Side-chain preferences of a minibinder against a Bacteroidota single-stranded DNA-binding protein

A tryptophan on one strand of the single-stranded DNA-binding protein from Bacteroidota marks the site considered here, a surface where leucines and valines lie among charged side chains. An 88-residue helical minibinder is modelled against it. Every structure and effect described below is a computed prediction, and none rests on a binding measurement.

Target sequence: MAGSVNKVILIGNLGKDPEIRVLENGTKLARFPIATSESYTDRTTNERKVITDWHNIVVWRGLADVIEKYVTKGQKIYIEGKLKTRSWQDESGATRYSTEVVADNMTMLSSRNENSANTPSNQPDFNTGNTPSKPKPMDSSVLSDDDDDDLPF

Starting binder sequence: GPNSPAFSEKQWTELFLEFADSASDLFAFLKDILKKAKRKKYIKLLKNYLKSKKNFKKLKKETLEYAEKNPYDVDKLADFIIKIIKAQ

Backbone model:
């Protein structure tokens, strides 16, 4: 046991609709960016400034199903997960790095609460996983897909 | 950010290899690679190879390392996978 902590907690808004990929066995991944914003007063100009940071989120399996069904650009969500740095070789052979947040928990939040003058204040967190998964077919079983013994294990 | 390009096939490949926690997930992904590369005849060998936990860990690790170090090319990736599962 290394005695390390790798934990990320974010609340932010999606920058675009999630990208979804599905394996033949129905296993799903989703990827999307979220924005967090922070404001401060610039001491030099006395102007209000906003800094926006973008975070790449990856979710797996059951959370990916929820993301696919219910989460779109602009929505506000709560994310818990961990940092994961990946590397790859680009087309020129150079090594590239990205850091992603691998989410293990999320809750949908409403970003349109318009100060909610007319809305009951009991907006529920959406934290149930009851939604049945319905994987998007990744395949086109157009071809004669010889599936004898395809399912492992 | 919002200007980030969509994931390339290389990035998706690395992501799936990283997250494959079971032989079933790894098999589903690598089977798709073999099919895309027109190497269907090796699918049964792949399935048998992945019955061993040692083989699962080896194939996952080495294929991820290969995918990280090389440009994406489905034919070369498939040939790399086949080399491992044939080598016993």
């Amino acid at each position: 046991m290394a005695g390390s902590v790798n934990k990320v907690i974010l609340i932010g808004n999606l920058g675009k609709d999630p990208e979804i990929r599905v394996l033949e066995n129905g296993t799903k991944l989703a990827r999307f960016p979220i924005a967090t914003s922070e404001s401060y007063t610039d001491r030099t100009t006395n102007e209000r400034k906003v800094i926006t940071d973008w975070h790449n989120i990856v979710v797996w399996r059951g959370l990916a199903d929820v993301i696919e069904k219910y989460v779109t650009k602009g929505q506000k969500i709560y994310i818990e997960g961990k940092l994961k740095t990946r590397s790859w070789q680009d087309e020129s052979g150079a090594t590239r790095y990205s850091t992603e947040v691998v989410a293990d928990n999320m809750t949908m939040l409403s970003s349109r609460n318009e100060n909610s003058a007319n809305t009951p204040s009991n907006q529920p967190d959406f934290n149930t996983g009851n939604t049945p998964s319905k994987p998007k077919p990744m395949d086109s079983s157009v071809l004669s897909d010889d599936d004898d013994d395809d399912l492992p294990f | 950010g919002p200007n980030s390009p969509a994931f390339s096939e290389k990035q998706w490949t690395e992501l799936f290899l990283e997250f494959a926690d079971s032989a079933s997930d790894l098999f589903a992904f690598l089977k798709d690679i073999l099919k895309k590369a027109k190497r269907k005849k090796y699918i049964k060998l792949l399935k048998n190879y992945l019955k061993s936990k040692k083989n699962f860990k080896k194939l996952k690790k080495e294929t991820l390392e290969y995918a990280e170090k090389n440009p994406y090319d489905v034919d070369k990736l498939a040939d790399f996978i086949i080399k491992i599962i044939k080598a016993q």

At the start, Phe16 and Phe19 of the binder's first helix rest against that tryptophan, target Trp60, while the second helix runs past target Leu23, Glu24 and Asn25. Each candidate makes one replacement in the incumbent, the best binder so far, and is compared with it. Only a replacement that ranks better is carried forward.

Tyrosine in place of Lys47, in the third helix, ranks worse than the starting design. The lysine only grazes target Leu151 and Phe153, yet with tyrosine the binder cannot be placed reliably. Such marginal contacts do not explain the loss.

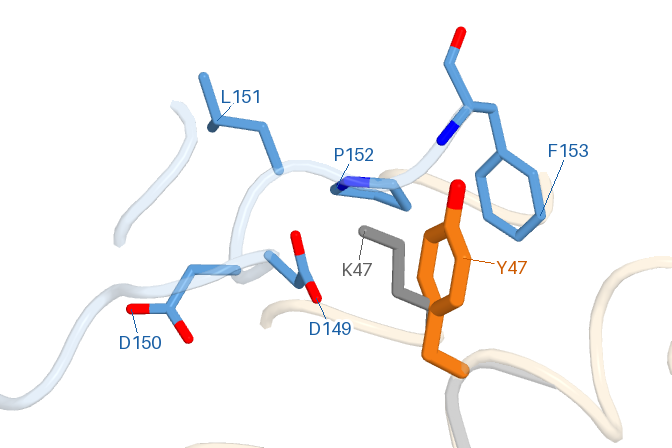
Tyrosine (orange) in place of binder Lys47 (gray), overlaid on the earlier pose, with target residues Asp149 to Phe153 in blue. Dashes in these pictures mark polar contacts in a single prediction; the text goes by what most predictions agree on, which may be fewer bonds.

Glutamine in place of Leu15, in the first helix, scores below the incumbent. The leucine sits against target Leu29 and Val58, whereas the glutamine candidate has no dependable docking arrangement. A polar amide is probably a poor match for these hydrocarbon side chains, which offer it no hydrogen bonds.

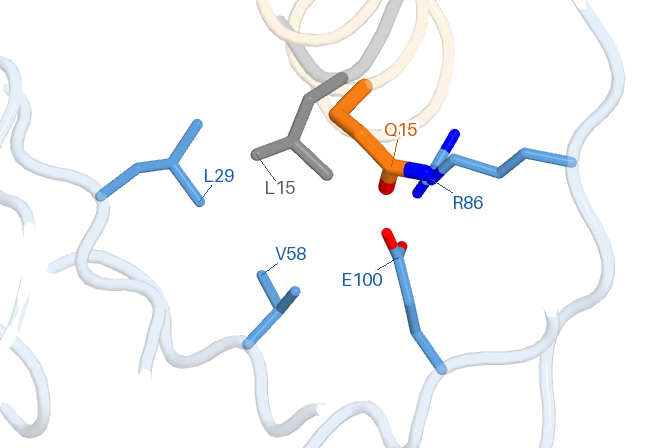
Glutamine in place of Leu15, overlaid on the earlier pose, with target Leu29, Val58, Arg86 and Glu100.

With glutamate in place of Asp21, in the loop after the first helix, the ranking is about the same. Either acid forms a salt bridge with target Arg61, although binder Asp25 loses its packing against target Thr27 in the candidate. The charge pair appears to tolerate a longer side chain, and aspartate stays.

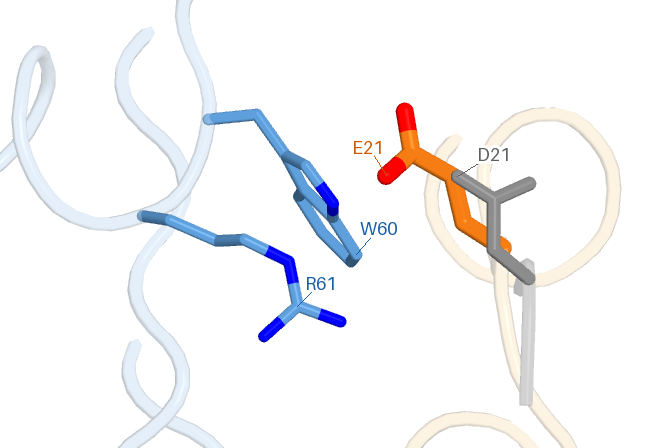
Glutamate in place of Asp21, with target Trp60 and Arg61.

Valine in place of Ala23, in the second helix, scores level with the incumbent. Alanine brushes target Phe153, and valine finds no lasting partner. The binder shifts, so that its Pro2 reaches target Gly15 while its Glu18 gives up both packing and a salt bridge with target Arg86. These changes may offset one another.

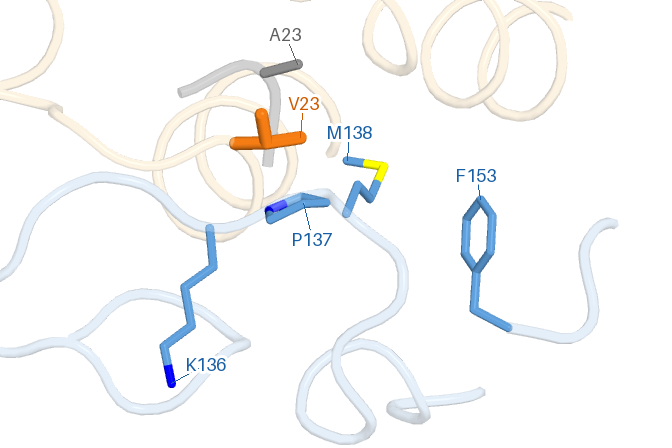
Valine in place of Ala23, with target Lys136, Pro137, Met138 and Phe153.

For leucine in place of Glu14, in the first helix, the predicted effect is positive. The glutamate hardly reaches target Arg86, whereas leucine lies against both that arginine and target Trp88. Binder Lys10 also gains a hydrogen bond to the backbone of target Gln89, though binder Leu15 parts from target Val58. The indole ring and the hydrocarbon stem of the arginine plausibly suit a nonpolar neighbour better than an acid that forms no salt bridge. This candidate becomes the incumbent.

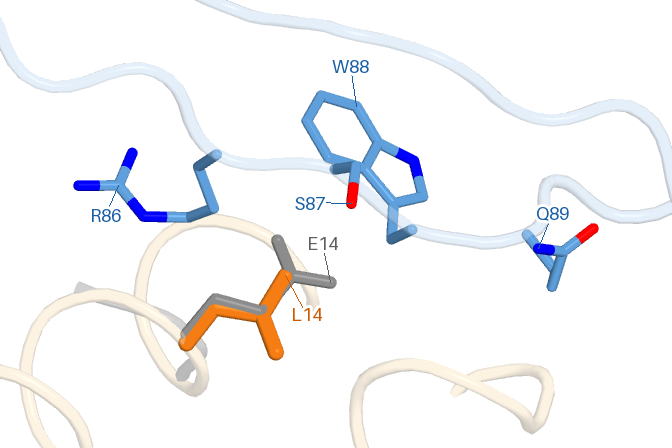
Leucine in place of Glu14, with target Arg86, Ser87, Trp88 and Gln89.

Alanine in place of Glu68, in the fourth helix, leaves the ranking essentially unchanged. The hydrogen bond to target Gln89 survives, as it runs from backbone to backbone, and alanine adds contact with target Trp88. Binder Leu15 meanwhile trades target Arg86 for Val58. With no net advantage, the replacement is not kept.

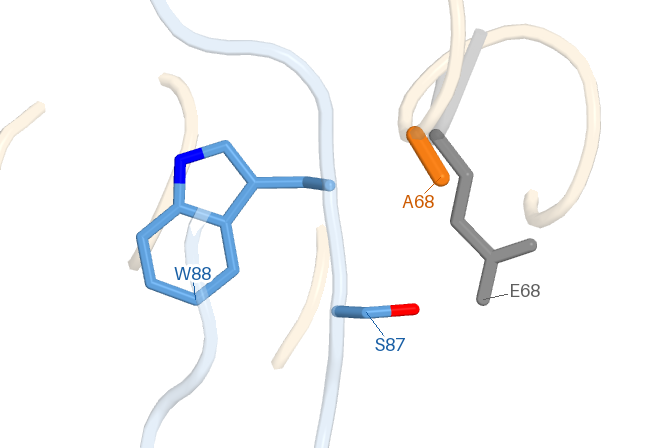
Alanine in place of Glu68, with target Ser87 and Trp88.

The predicted effect of tryptophan in place of Phe7, early in the first helix, is neutral. Phenylalanine leans on target Arg31 and makes a backbone hydrogen bond to target Glu19. Tryptophan keeps the arginine contact and extends to target Val58 and Glu100, but lacks the hydrogen bond. Binder Leu15 also regains target Val58, yet the broader coverage brings no benefit.

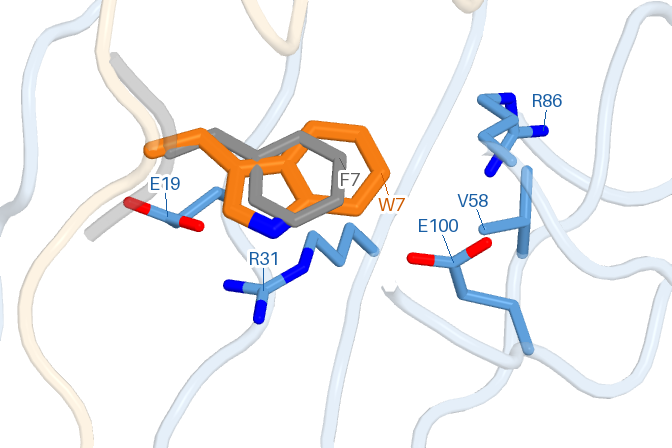
Tryptophan in place of Phe7, overlaid in the new pose, with target Glu19, Arg31, Val58 and Glu100.

Glutamate in place of Asp32, in the second helix, scores above the incumbent. The aspartate has no persistent partner, while glutamate lightly skirts the target from Arg21 to Glu24, and binder Leu15 recovers its contact with target Val58. The added length may let the side chain approach target Leu23 while keeping its charge away from target Glu24, although contacts this faint leave the reason uncertain. Glu32 is carried forward with Leu14.

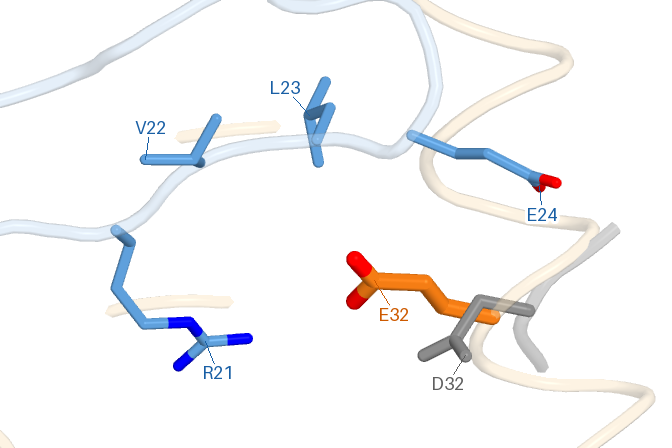
Glutamate in place of Asp32, with target Arg21, Val22, Leu23 and Glu24.

Alanine in place of Glu68, tried again on this new incumbent, ranks worse. Here glutamate already touches target Trp88, so alanine adds nothing, and both keep the backbone bond to target Gln89. Packing is lost between binder Lys31 and target Glu24, and between binder Pro71 and target Glu91. These losses may explain why a replacement that is neutral in one background is costly in another.

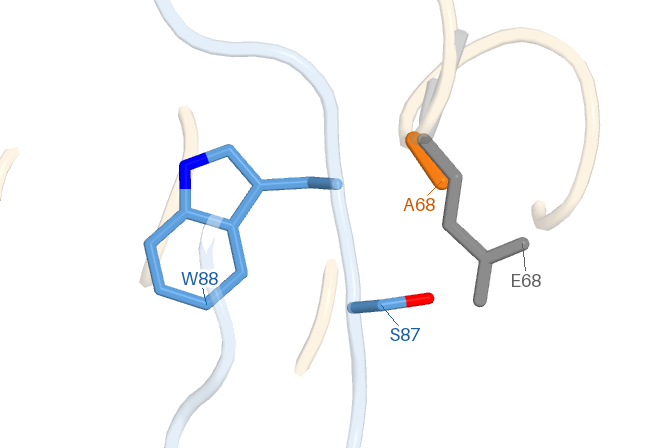
Alanine in place of Glu68, overlaid in the new pose, with target Ser87 and Trp88.

Leucine in place of Pro2, in the binder's opening loop, has a negative predicted effect. Proline meets target Gly15 and Trp54, and leucine retains only the tryptophan. The lost contact could be responsible, as could the greater freedom of a loop without proline's ring.

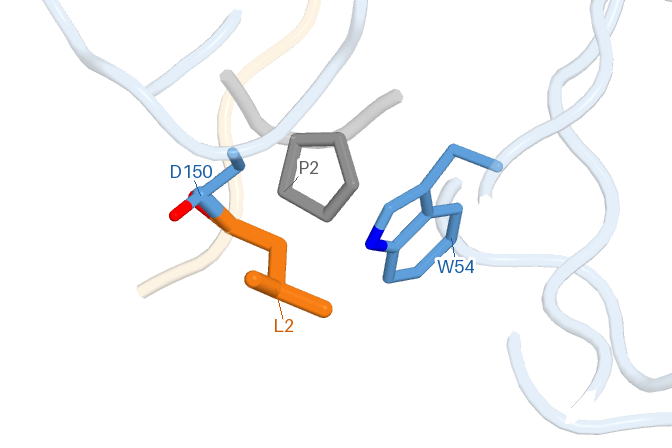
Leucine in place of Pro2, overlaid in the new pose, with target Trp54 and Asp150.

With arginine in place of Ala6, in the first helix, the candidate scores below the incumbent. Alanine is only just within reach of target Lys16 and Glu19, whereas arginine lies along that glutamate and forms a salt bridge with it. The contacts do not account for the decline, though in general an exposed charge pair may not repay the cost of immobilising a long side chain.

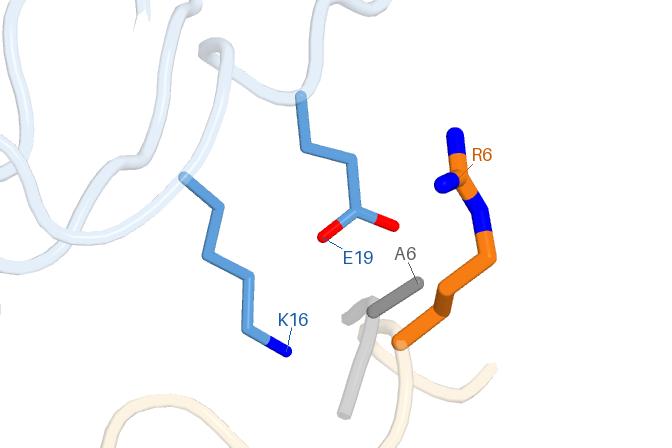
Arginine in place of Ala6, with target Lys16 and Glu19.

Isoleucine in place of Leu15 ranks on a par with the incumbent. It preserves the contacts with target Leu29 and Val58 and also reaches target Arg86. Taken with the glutamine result, this suggests that nonpolar character matters more here than the exact branching. Leucine is retained.

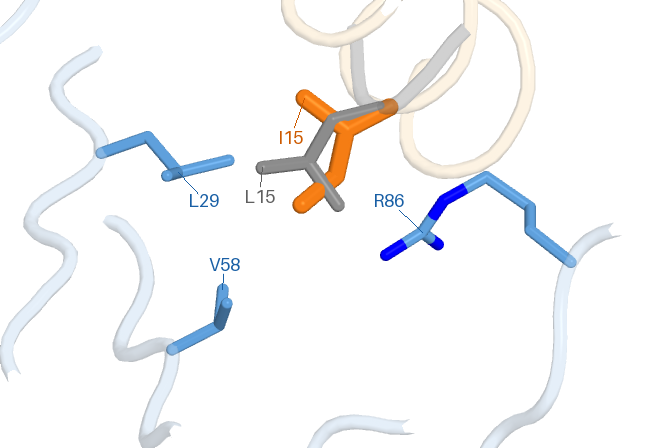
Isoleucine in place of Leu15, with target Leu29, Val58 and Arg86.

Glutamine in place of Trp12, in the first helix, ranks far worse. The tryptophan spans target Glu19, Arg21 and Leu29, and without it the prediction yields no trustworthy placement. Its broad ring probably anchors the helix by covering the leucine and the stems of the charged residues together, which a smaller, polar side chain is unlikely to do.

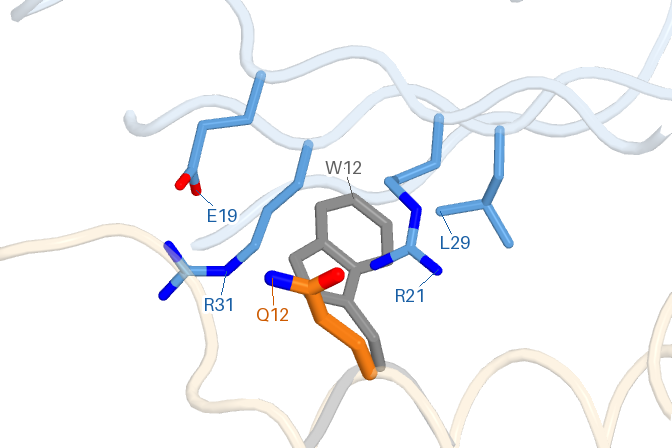
Glutamine in place of Trp12, overlaid on the earlier pose, with target Glu19, Arg21, Leu29 and Arg31.

For proline in place of Phe19, at the end of the first helix, the predicted effect is strongly negative. Phenylalanine nestles among target Leu29, Val58, Trp60 and Val102, while the position of the proline candidate on the target is uncertain. Proline removes both the aromatic ring and a backbone hydrogen-bond donor, so it may distort the helix as well as vacate the patch.

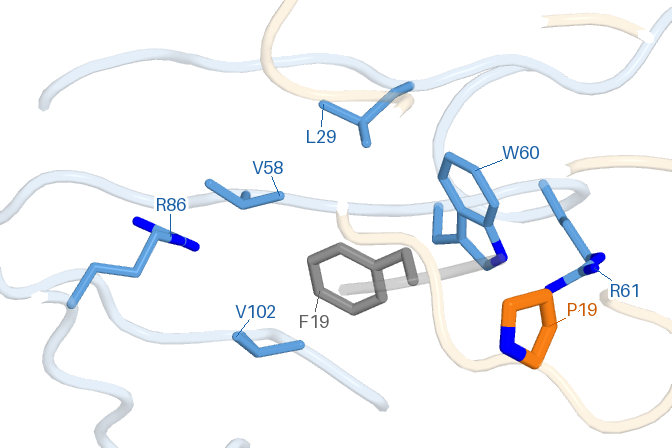
Proline in place of Phe19, overlaid on the earlier pose, with target Leu29, Val58, Trp60 and Val102.

Arginine in place of Lys35, in the second helix, scores below the incumbent. Both side chains form a salt bridge with target Glu24, so the contacts leave the preference for lysine unexplained.

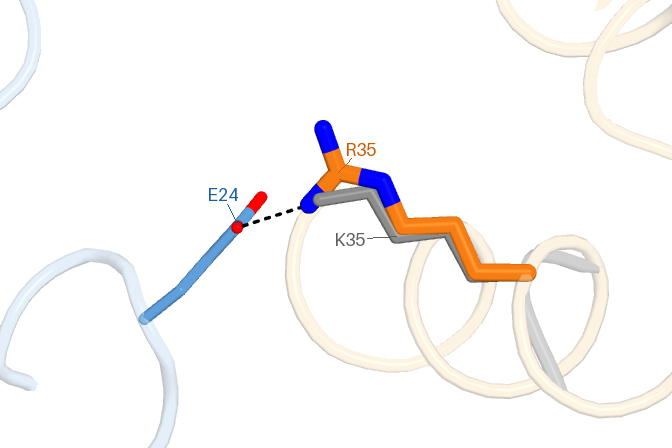
Arginine in place of Lys35, overlaid in the new pose, with target Glu24.

Aspartate in place of Phe19 scores about the same as the incumbent. It stays against target Trp60 but exchanges target Leu29, Val58 and Val102 for salt bridges with target Lys84 and Arg86. Elsewhere, binder Lys35 gains packing against target Glu24, and binder Trp12 loses it with target Glu19. The charge pairs seem to compensate for the missing ring, which suggests that proline fails by disturbing the backbone or by offering nothing in return. Phenylalanine remains.

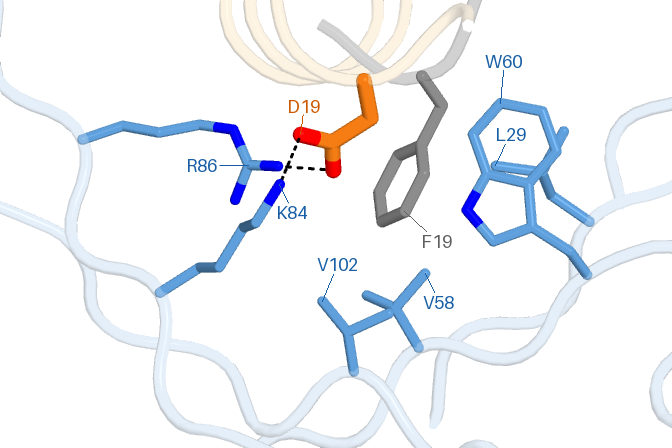
Aspartate in place of Phe19, with target Leu29, Val58, Trp60, Lys84, Arg86 and Val102.

With tryptophan in place of Asp21, the candidate scores far below the incumbent. The salt bridge to target Arg61 disappears, and the indole settles against nothing on the target. Since glutamate is tolerated here, the likely cause is the loss of negative charge, perhaps compounded by bulk in a short loop.

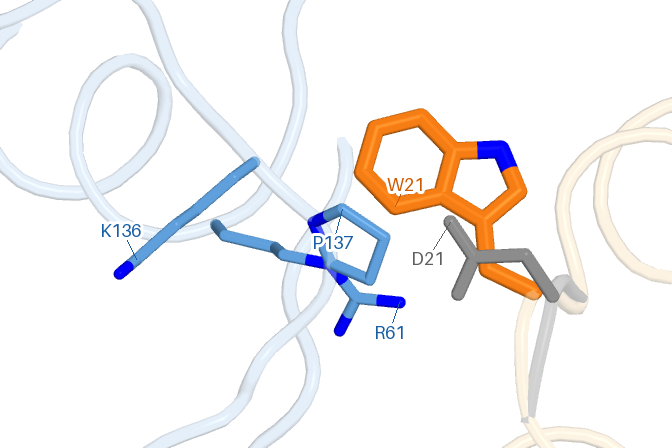
Tryptophan in place of Asp21, overlaid in the new pose, with target Arg61, Lys136 and Pro137.

Glutamate in place of Ser8, in the first helix, ranks better and is kept. Neither residue holds a consistent contact with the target, but the binder changes position. Its Phe7 leaves target Glu19 and Arg31 for target Trp88, its Gln11 gains a hydrogen bond to target Arg86, and its Trp12 reaches target Ile20, while its Pro2 releases target Trp54. The benefit appears to be indirect, and the contacts do not show why glutamate prompts the shift.

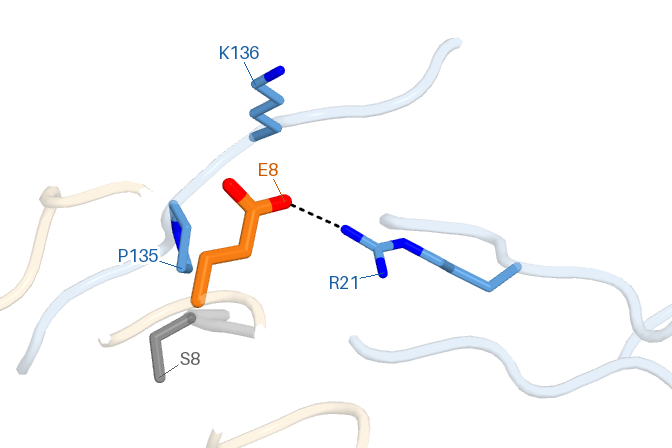
Glutamate in place of Ser8, with target Arg21, Pro135 and Lys136.

The best design of the series thus combines Glu8, Leu14 and Glu32. It ranks far better than the start, and its interface is predicted with confidence.

Final binder sequence: GPNSPAFEEKQWTLLFLEFADSASDLFAFLKEILKKAKRKKYIKLLKNYLKSKKNFKKLKKETLEYAEKNPYDVDKLADFIIKIIKAQ

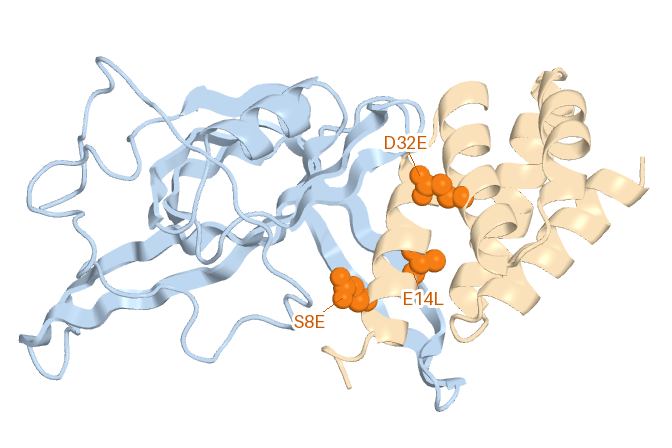
The whole final complex, with the target in pale blue, the binder in pale orange and the side chains that differ from the start as orange spheres.

Against this target, the predictions favor a first helix with a broad nonpolar face. Binder Trp12 covers target Leu29 and its charged neighbours, position 15 takes leucine or isoleucine, and Leu14 joins Phe7 against target Trp88. Binder Phe16, which is not varied, meets target Trp60 alongside position 19, where either phenylalanine on the nonpolar patch or aspartate paired with target Lys84 and Arg86 serves.

Around that face, the predictions favor an acid at binder position 21 for target Arg61, lysine at 35 for target Glu24, and glutamate at 32, which in the final model rests against target Leu23 and hydrogen-bonds to the backbone of target Glu24. Glutamate is also preferred at binder positions 8 and 68, apparently for indirect reasons. The replacements most to be avoided are glutamine at 12, proline at 19 and tryptophan at 21, followed by a polar side chain such as glutamine at 15. An added salt bridge, as with arginine at 6, is not in itself a reason to expect tighter binding.